The target was the DUF2922 domain-containing protein from Lacticaseibacillus mingshuiensis.

Target sequence: MTEEREQEVIQLVFGDHDGKRHTLVIRNFDANISRERILAAMDHIIHSRVVQSNLVNLYETRITARRVVTATTILVPEDPDENN

Starting minibinder sequence: EKLIFKPFQAYKNLKKSLKGFGIDPDDLADFSPEGEDTATVKLITADENGKEHVKVYHLKRDKDNPDEYDLVSEEEEQ

In silico complex, binder last:
Amino acid sequence: MTEEREQEVIQLVFGDHDGKRHTLVIRNFDANISRERILAAMDHIIHSRVVQSNLVNLYETRITARRVVTATTILVPEDPDENN
Amino acid sequence: EKLIFKPFQAYKNLKKSLKGFGIDPDDLADFSPEGEDTATVKLITADENGKEHVKVYHLKRDKDNPDEYDLVSEEEEQ
């Protein structure tokens, strides 16, 4: 009857020069990625200056990083064994 | 407004660094050449409520700087 699914992403939240927030979503990462590696990745994104708008970096400062887990409980299963 | 996708080498270096940190670089920016002079970059973003949005940037190779791409248009996937 009940089936549970979990999905996990990391959200990297940056500020631009005006303080507006821009969030990048990472769907594929090492399960054991450390806080230090996440912070280092954010710093590399900031200092690369690869993504700009009107010659201004979209990613200028670190705001936060969070791991988001979404749990889904399947109350009504799909019909996967229709041919059984 | 003008979105500049900075020098291709800097982008490649960033992807290599992210992979070393344990992040799949394709989630950061999916750069897909579409022909001789055009490309598409996709970024996965989230708003303040956590709703994901895929931003799609259509780029054209800069005539004067062939290692750079200029923004032609942007759109949002559902």
């Amino acid at each position: 009857m009940t089936e549970e699914r979990e999905q996990e992403v990391i959200q990297l939240v940056f500020g631009d020069h005006d303080g507006k927030r821009h969030t990048l979503v990472i769907r594929n990462f090492d399960a054991n990625i450390s806080r230090e590696r996440i912070l280092a990745a954010m710093d590399h994104i900031i200092h690369s200056r690869v993504v700009q708008s009107n010659l201004v970096n979209l990613y200028e400062t670190r705001i936060t990083a969070r791991r988001v887990v979404t749990a889904t409980t399947i109350l009504v299963p799909e019909d996967p064994d229709e041919n059984n | 407004e003008k979105l500049i996708f900075k020098p291709f080498q800097a982008y490649k270096n960033l992807k290599k660094s992210l992979k070393g940190f344990g992040i799949d670089p394709d989630d950061l920016a999916d750069f897909s050449p579409e022909g001789e002079d055009t490309a598409t970059v996709k970024l996965i973003t989230a708003d303040e409520n956590g709703k994901e949005h895929v931003k799609v940037y259509h780029l054209k190779r800069d005539k004067d700087n062939p290692d750079e791409y200029d923004l032609v248009s942007e759109e949002e996937e559902q």

Every structure and every shift in binding described here was predicted by computation, and none was measured.

The first variant, I4H+E52K, was disfavored by the calculation, so the starting design remained the reference. On the binder's first strand, Ile4 had rested against target Leu55, while Glu52 on the fourth strand had touched target Val25 and formed a salt bridge with target Arg27. The variant could not be placed reliably on the target. A more polar residue beside leucine and a positive charge facing arginine were both plausible causes.

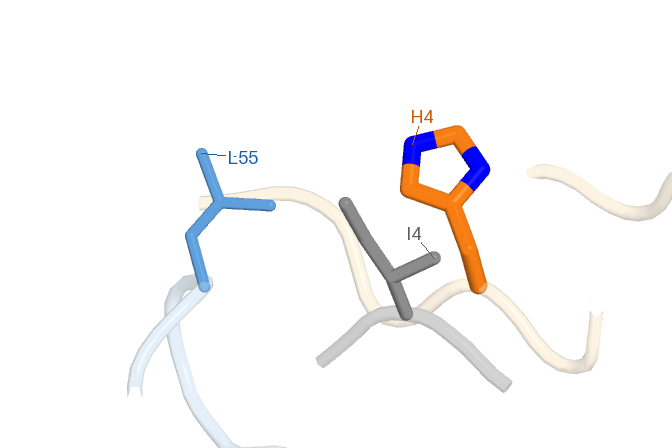
The I4H change is shown beside target Leu55, with the old side chain in gray, the new one in orange and the target in blue. Throughout, dashed lines are the polar contacts of just the one model drawn; the text follows the consensus of the predictions, so the two can differ.

S17F+L28F+A46K brought a large predicted loss. In the reference, binder Ser17 on the first helix met target His44, binder Leu28 on the second strand met target Leu24 and Ile45, and binder Ala46 on the third strand paired its backbone with target Thr23. With all three enlarged, no dependable binding arrangement emerged. Crowding seemed possible, but it could not be assigned to any one change.

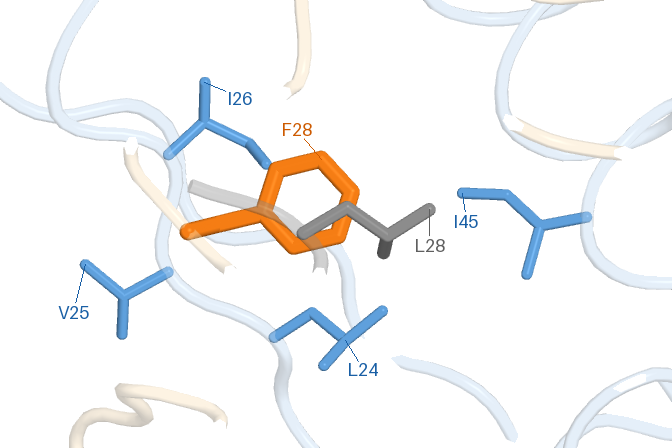
L28F is shown with the variant laid onto the earlier design's pose, among target Leu24, Val25, Ile26 and Ile45.

S17L+F21V+D27S was predicted to boost binding and became the reference. On the binder's helix, Leu17 kept the contact with target His44 while offering more nonpolar surface. Binder Val21 lay against target Arg37 and Ala41, where phenylalanine had covered Ala40, Ala41 and His44. In the following loop, binder Ser27 retained a hydrogen bond to the backbone of target Asn28, though it made fewer contacts than aspartate had. Binder Phe5 also picked up target Val51. A better fit between the helices was one possible explanation.

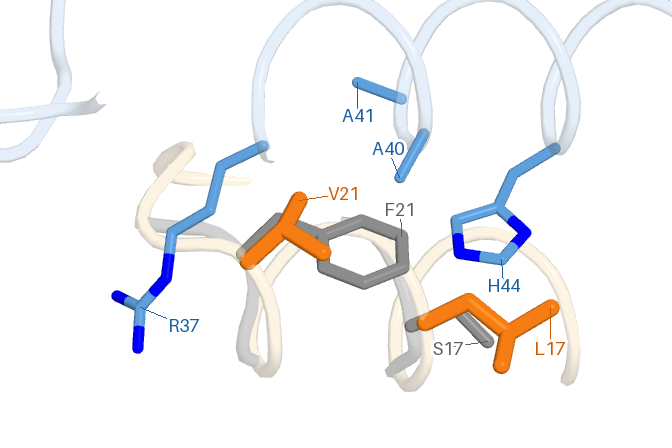
F21V and S17L appear with target Arg37, Ala40, Ala41 and His44.

V21F was strongly disfavored by the calculation. Restoring the ring where binder Val21 met target Arg37 and Ala41 left the complex without a trustworthy model. This isolated the value of valine in the new reference and suggested limited room against the target helix. The starting design had accommodated phenylalanine, however, so the penalty probably depended on the accompanying changes.

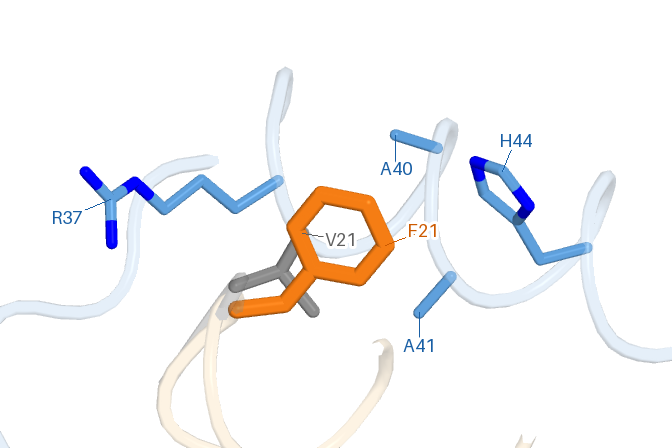
V21F is drawn opposite target Arg37, Ala40, Ala41 and His44.

E1L was inferior by the score. At the binder's amino terminus, Glu1 had formed a hydrogen bond with target Ser53, whereas leucine leaned on target Asn54. Binder Leu3 gained contact with target Gln52, but binder Phe5 lost target Val51. This polar patch seemed better served by a hydrogen bond than by added hydrocarbon.

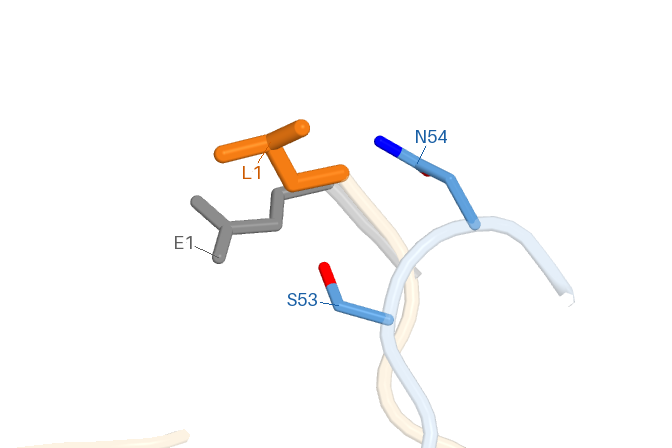
E1L appears alongside target Ser53 and Asn54.

T45V left predicted binding essentially unchanged and was not kept. On the binder's third strand, threonine and valine alike only grazed target Thr23 and Val25. Exchanging a hydroxyl for a methyl group preserved the branched shape, and apparently mattered little at so marginal a contact.

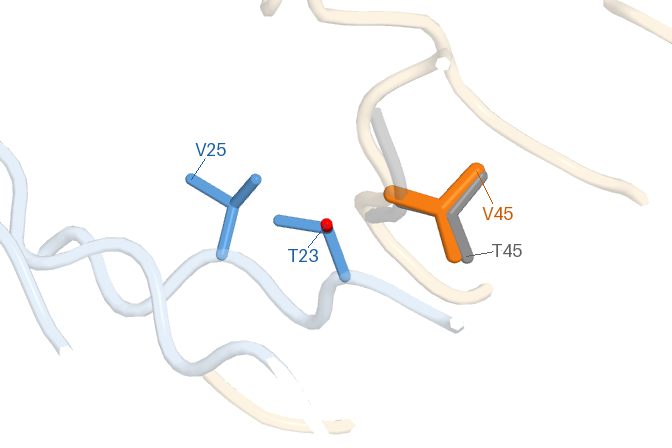
T45V is shown near target Thr23 and Val25.

D24Y came out about level by the score, and the reference stood. This binder loop position kept its backbone hydrogen bond with target Asn28, while tyrosine reached onward to target Phe29 and Asp30, hydrogen bonding to the latter. Elsewhere, the backbone of binder Gly20 bonded to target Arg37, and binder Lys6 replaced Phe5 in packing against target Val50. The wider footprint brought no clear predicted benefit.

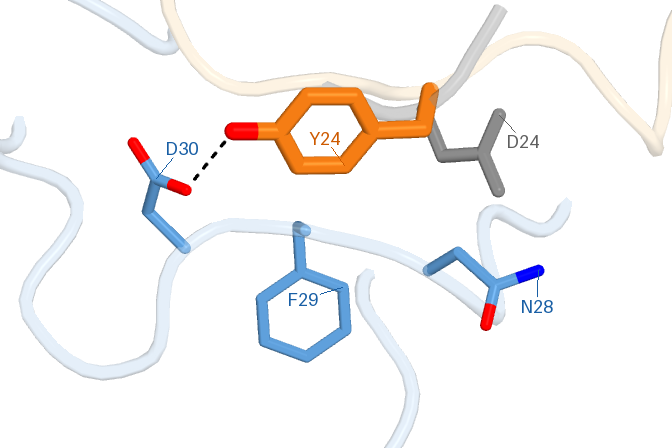
D24Y is drawn with target Asn28, Phe29 and Asp30.

V21S+S27L was predicted to diminish binding. On the binder's helix, Ser21 still touched target Ala41 but no longer reached Arg37. In the binder's loop, Leu27 lacked the hydroxyl that had bonded to the backbone of target Asn28, and it found no lasting partner. New contacts, including a hydrogen bond from binder Asp26 to target Asn28, apparently did not compensate. Either change could have been responsible.

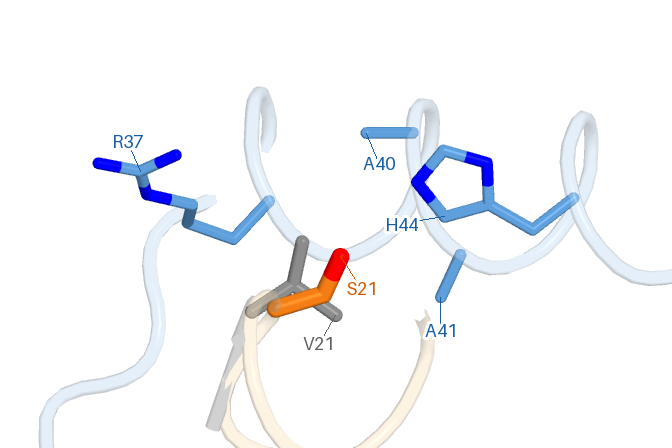
V21S is shown facing target Arg37, Ala40, Ala41 and His44.

A46T was far inferior by the score. Binder Ala46 had sat against target Thr23, their backbones hydrogen bonded, and with threonine the calculation settled on no reliable complex. Threonine is usually comfortable in a strand, so a local shortage of space was the likelier explanation. That reading also fitted the earlier variant containing A46K.

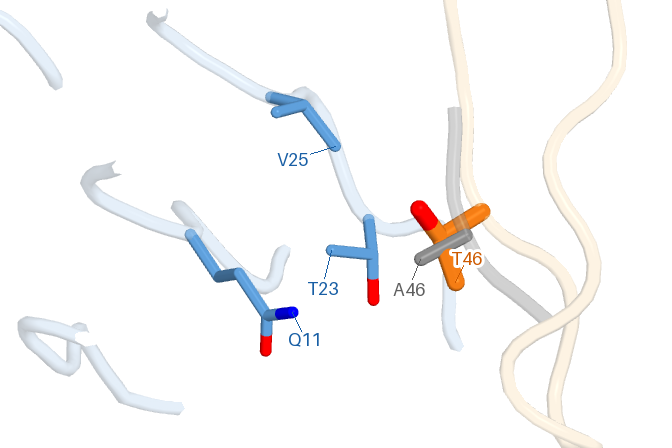
A46T appears with target Gln11, Thr23 and Val25.

With L17I+I23L+D24E came a predicted loss. Binder Ile17 still met target His44, and binder Glu24 preserved the contacts with target Asn28. The clearest difference was at binder loop position 23, where leucine kept target Ile33 but exchanged Ile26 for Ala41. Binder Val21 also lost target Arg37, and binder Phe5 lost target Val50. Altered branching may have loosened the nonpolar packing, although no change was tested alone.

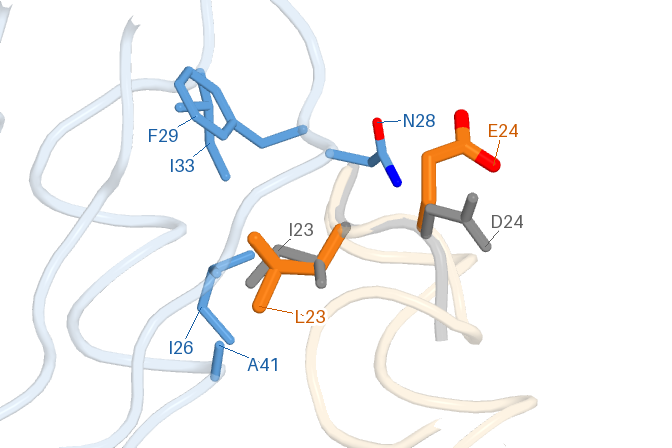
I23L and D24E are drawn among target Ile26, Asn28, Phe29, Ile33 and Ala41.

The calculation disfavored G22E. Just beyond the binder's helix, Gly22 had made a backbone hydrogen bond with target Asp30. Glutamate gained a salt bridge to target Arg37, but lost that bond and put a negative charge near the aspartate. Binder Phe5 and Tyr11 both let go of target Val50. Repulsion and the loss of glycine's backbone freedom probably outweighed the new charge pair.

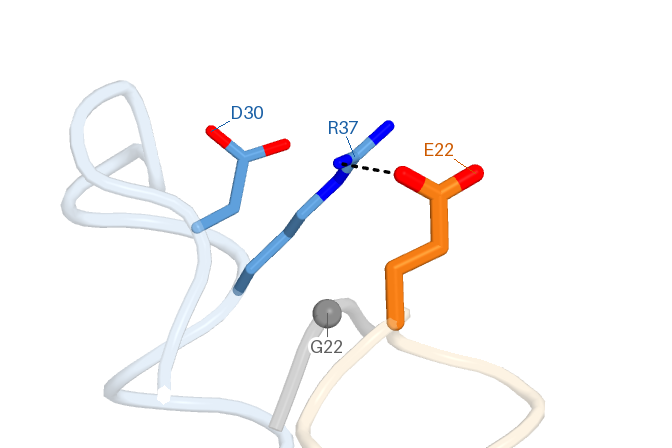
G22E is shown with target Asp30 and Arg37.

K6W+I44Q+E52D made no appreciable difference to predicted binding and was set aside. Binder loop residue Trp6 lay against target Val50, replacing a backbone hydrogen bond. On the binder's strands, Gln44 stayed paired with target Val25 but lost contact with target Arg27, while Asp52 kept the salt bridge to that arginine and no longer touched the valine. Other contacts were gained around target Arg27 and Asn28 and lost around Val50 and Asn54, so opposing effects may have cancelled.

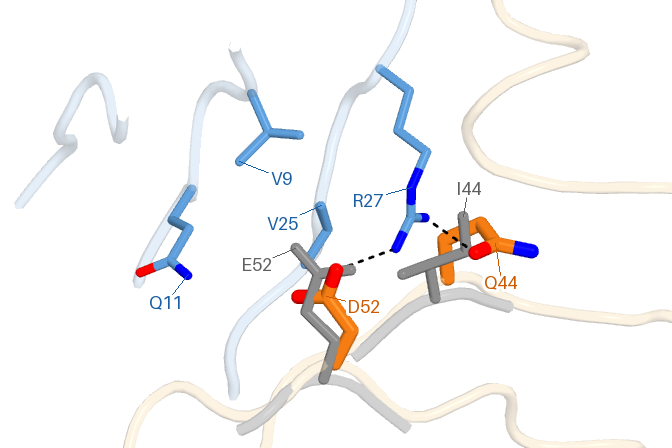
I44Q and E52D appear beside target Val9, Gln11, Val25 and Arg27.

E1D+L14T produced a predicted loss. From the binder's helix, Leu14 had spanned target His44, Ile45 and Ser48, but the smaller, more polar threonine reached only the serine. Binder Asp1, shorter than glutamate, gave up the hydrogen bond to target Ser53. Both changes reduced reach, and either could have contributed.

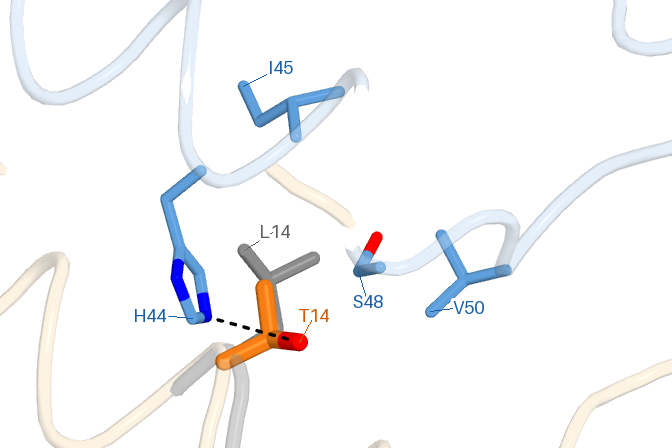
L14T is drawn against target His44, Ile45, Ser48 and Val50.

L28F on its own was favored by the calculation and was carried forward as the reference. On the binder's second strand, Leu28 had by this stage been touching only target Leu24. Phenylalanine held that contact and extended to target Ile45, plausibly filling a nonpolar space between the target's strand and helix. The large predicted loss for S17F+L28F+A46K therefore seemed to reflect the other changes or the earlier background.

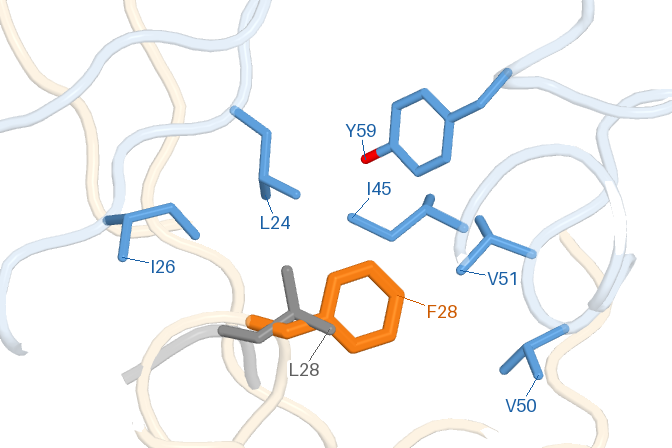
L28F is shown among target Leu24, Ile26, Ile45, Val50, Val51 and Tyr59.

K42R was inferior to this reference by the score. At this site on the binder's third strand, neither lysine nor arginine made a sustained contact with the target. Binder Leu3 lost target Val51 and binder Tyr11 lost target Val50, but the contacts did not reveal how the change caused this.

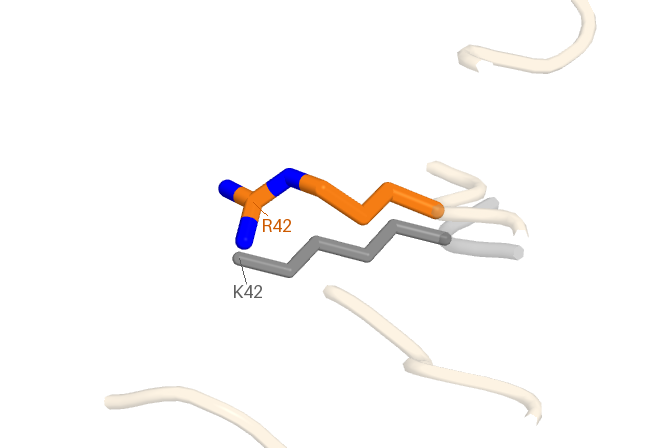
K42R is shown with no target residue close enough to be drawn.

K2I+G22L+E52A was predicted to diminish binding sharply. Binder Lys2 had hydrogen bonded through its backbone to target Asn54, binder Gly22 had done so to target Asp30, and binder Glu52 had paired with target Arg27. All these links disappeared, and the binder shifted, bringing its Leu22 against target Ile26. Backbone bonds from binder Ile4 and Lys6 to target Gln52 and Val50 went too. The new nonpolar contacts seemed a poor substitute for polar links that had held the chains in register.

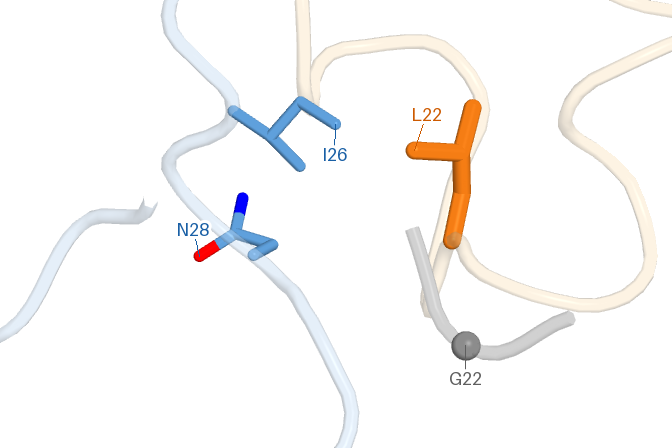
G22L is shown with the old binder laid onto the new pose, near target Ile26 and Asn28.

For A10M+I23V+F28W, the predicted loss was large. Binder helix position 10 only brushed target Ser48 and Val50 with either side chain. Binder Val23 kept target Ile26 but fell short of Ile33, and binder Trp28 met target Leu24 and Ile26 rather than Leu24 and Ile45. Shrinking one side chain while enlarging another may have spoiled the fit of this nonpolar cluster.

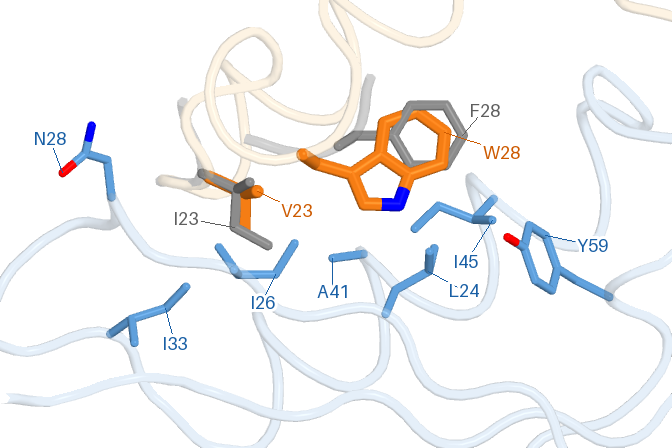
F28W and I23V appear with target residues including Leu24, Ile26, Ile33 and Ile45.

Y11W+I44V gave a large predicted gain and became the reference. On the binder's helix, Tyr11 had contacted target Val50, and the broader tryptophan ring covered both Val50 and Val51. Binder Val44 preserved isoleucine's backbone bond to target Val25 and its packing against Val25 and Arg27. Among other rearrangements, binder Lys6 and Leu14 closed onto target Val50 as binder Phe5 left it. Fuller burial of the target's Val50 and Val51 was an attractive explanation, but the two changes were never separated.

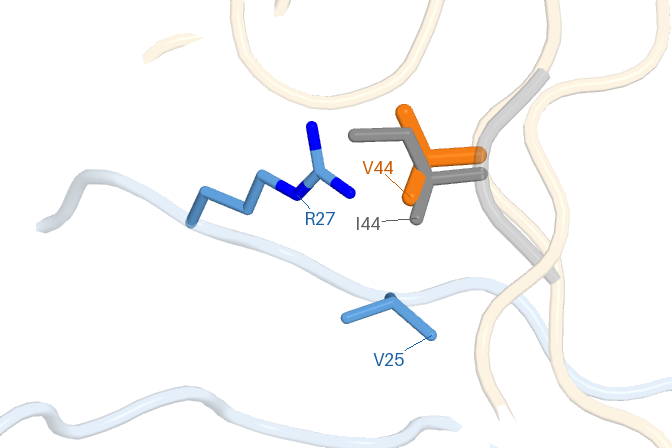
I44V is drawn beside target Val25 and Arg27.

G35S+V44S was heavily disfavored by the calculation. Binder loop position 35 had no persistent target partner before or after. Binder Ser44 kept the backbone bond to target Val25 but lost the packing against Val25 and Arg27, and binder Trp11 lost target Val51. This suggested that strand pairing needed side-chain support, which isoleucine, valine and even glutamine had supplied, although removing the loop glycine could also have mattered.

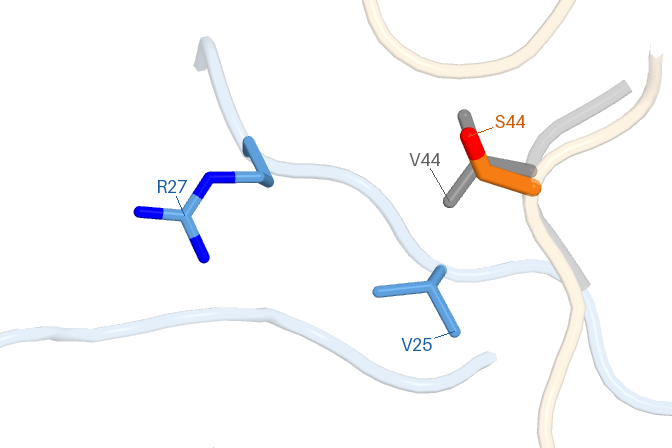
V44S is shown next to target Val25 and Arg27.

The best design overall carried Y11W+S17L+F21V+D27S+L28F+I44V. It was far superior to the starting design by the score, and its interface was modelled with confidence.

Final sequence: EKLIFKPFQAWKNLKKLLKGVGIDPDSFADFSPEGEDTATVKLVTADENGKEHVKVYHLKRDKDNPDEYDLVSEEEEQ

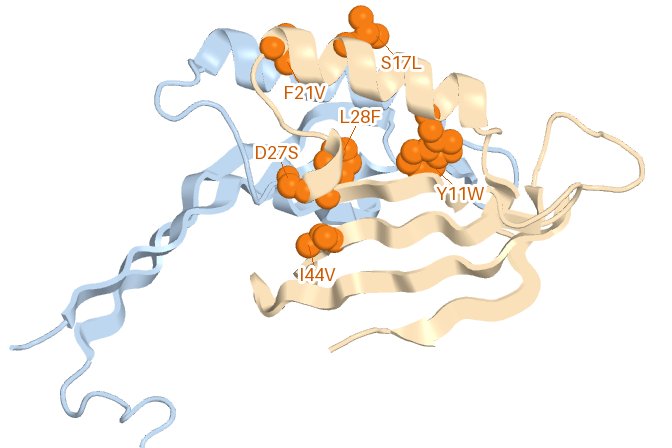
The whole final complex is shown with the target in pale blue, the binder in pale orange and the side chains that differ from the start as orange spheres.

Against this target, the predictions favored nonpolar side chains of carefully matched size. The binder's helix presented a broad aromatic Trp11 to target Val50 and Val51, leucines at 14, 17 and 18 to the target surface around His44 and Ile45, and a compact Val21 to target Arg37 and Ala41. Binder Ile23 bridged target Ile26 and Ile33, while binder Phe28 ended up against target Leu24 and Ile26. Of the retained changes, only those at 21 and 28 were supported by single-change comparisons.

The predictions also favored keeping backbone hydrogen bonds in three regions: binder Lys2, Ile4 and Lys6 with target Asn54, Gln52 and Val50; binder Gly22 and Asp24 with target Asp30 and Asn28; and binder Val44 and Ala46 with target Val25 and Thr23. These were best served by glycine at 22, a branched nonpolar residue at 44 and a small one at 46. Polar side chains completed the interface, with binder Glu1 at target Ser53, binder Ser27 at the backbone of target Arg27 and Asn28, and an acidic binder residue 52 opposite target Arg27.

What the predictions argued against was enlarging binder positions 21, 22 or 46, placing negative charge beside target Asp30, and trading polar links for hydrocarbon. Less certainly, because they came in combinations, they also argued against small polar residues at binder positions 14, 21 and 44, a reshaped side chain at 23, and tryptophan at 28.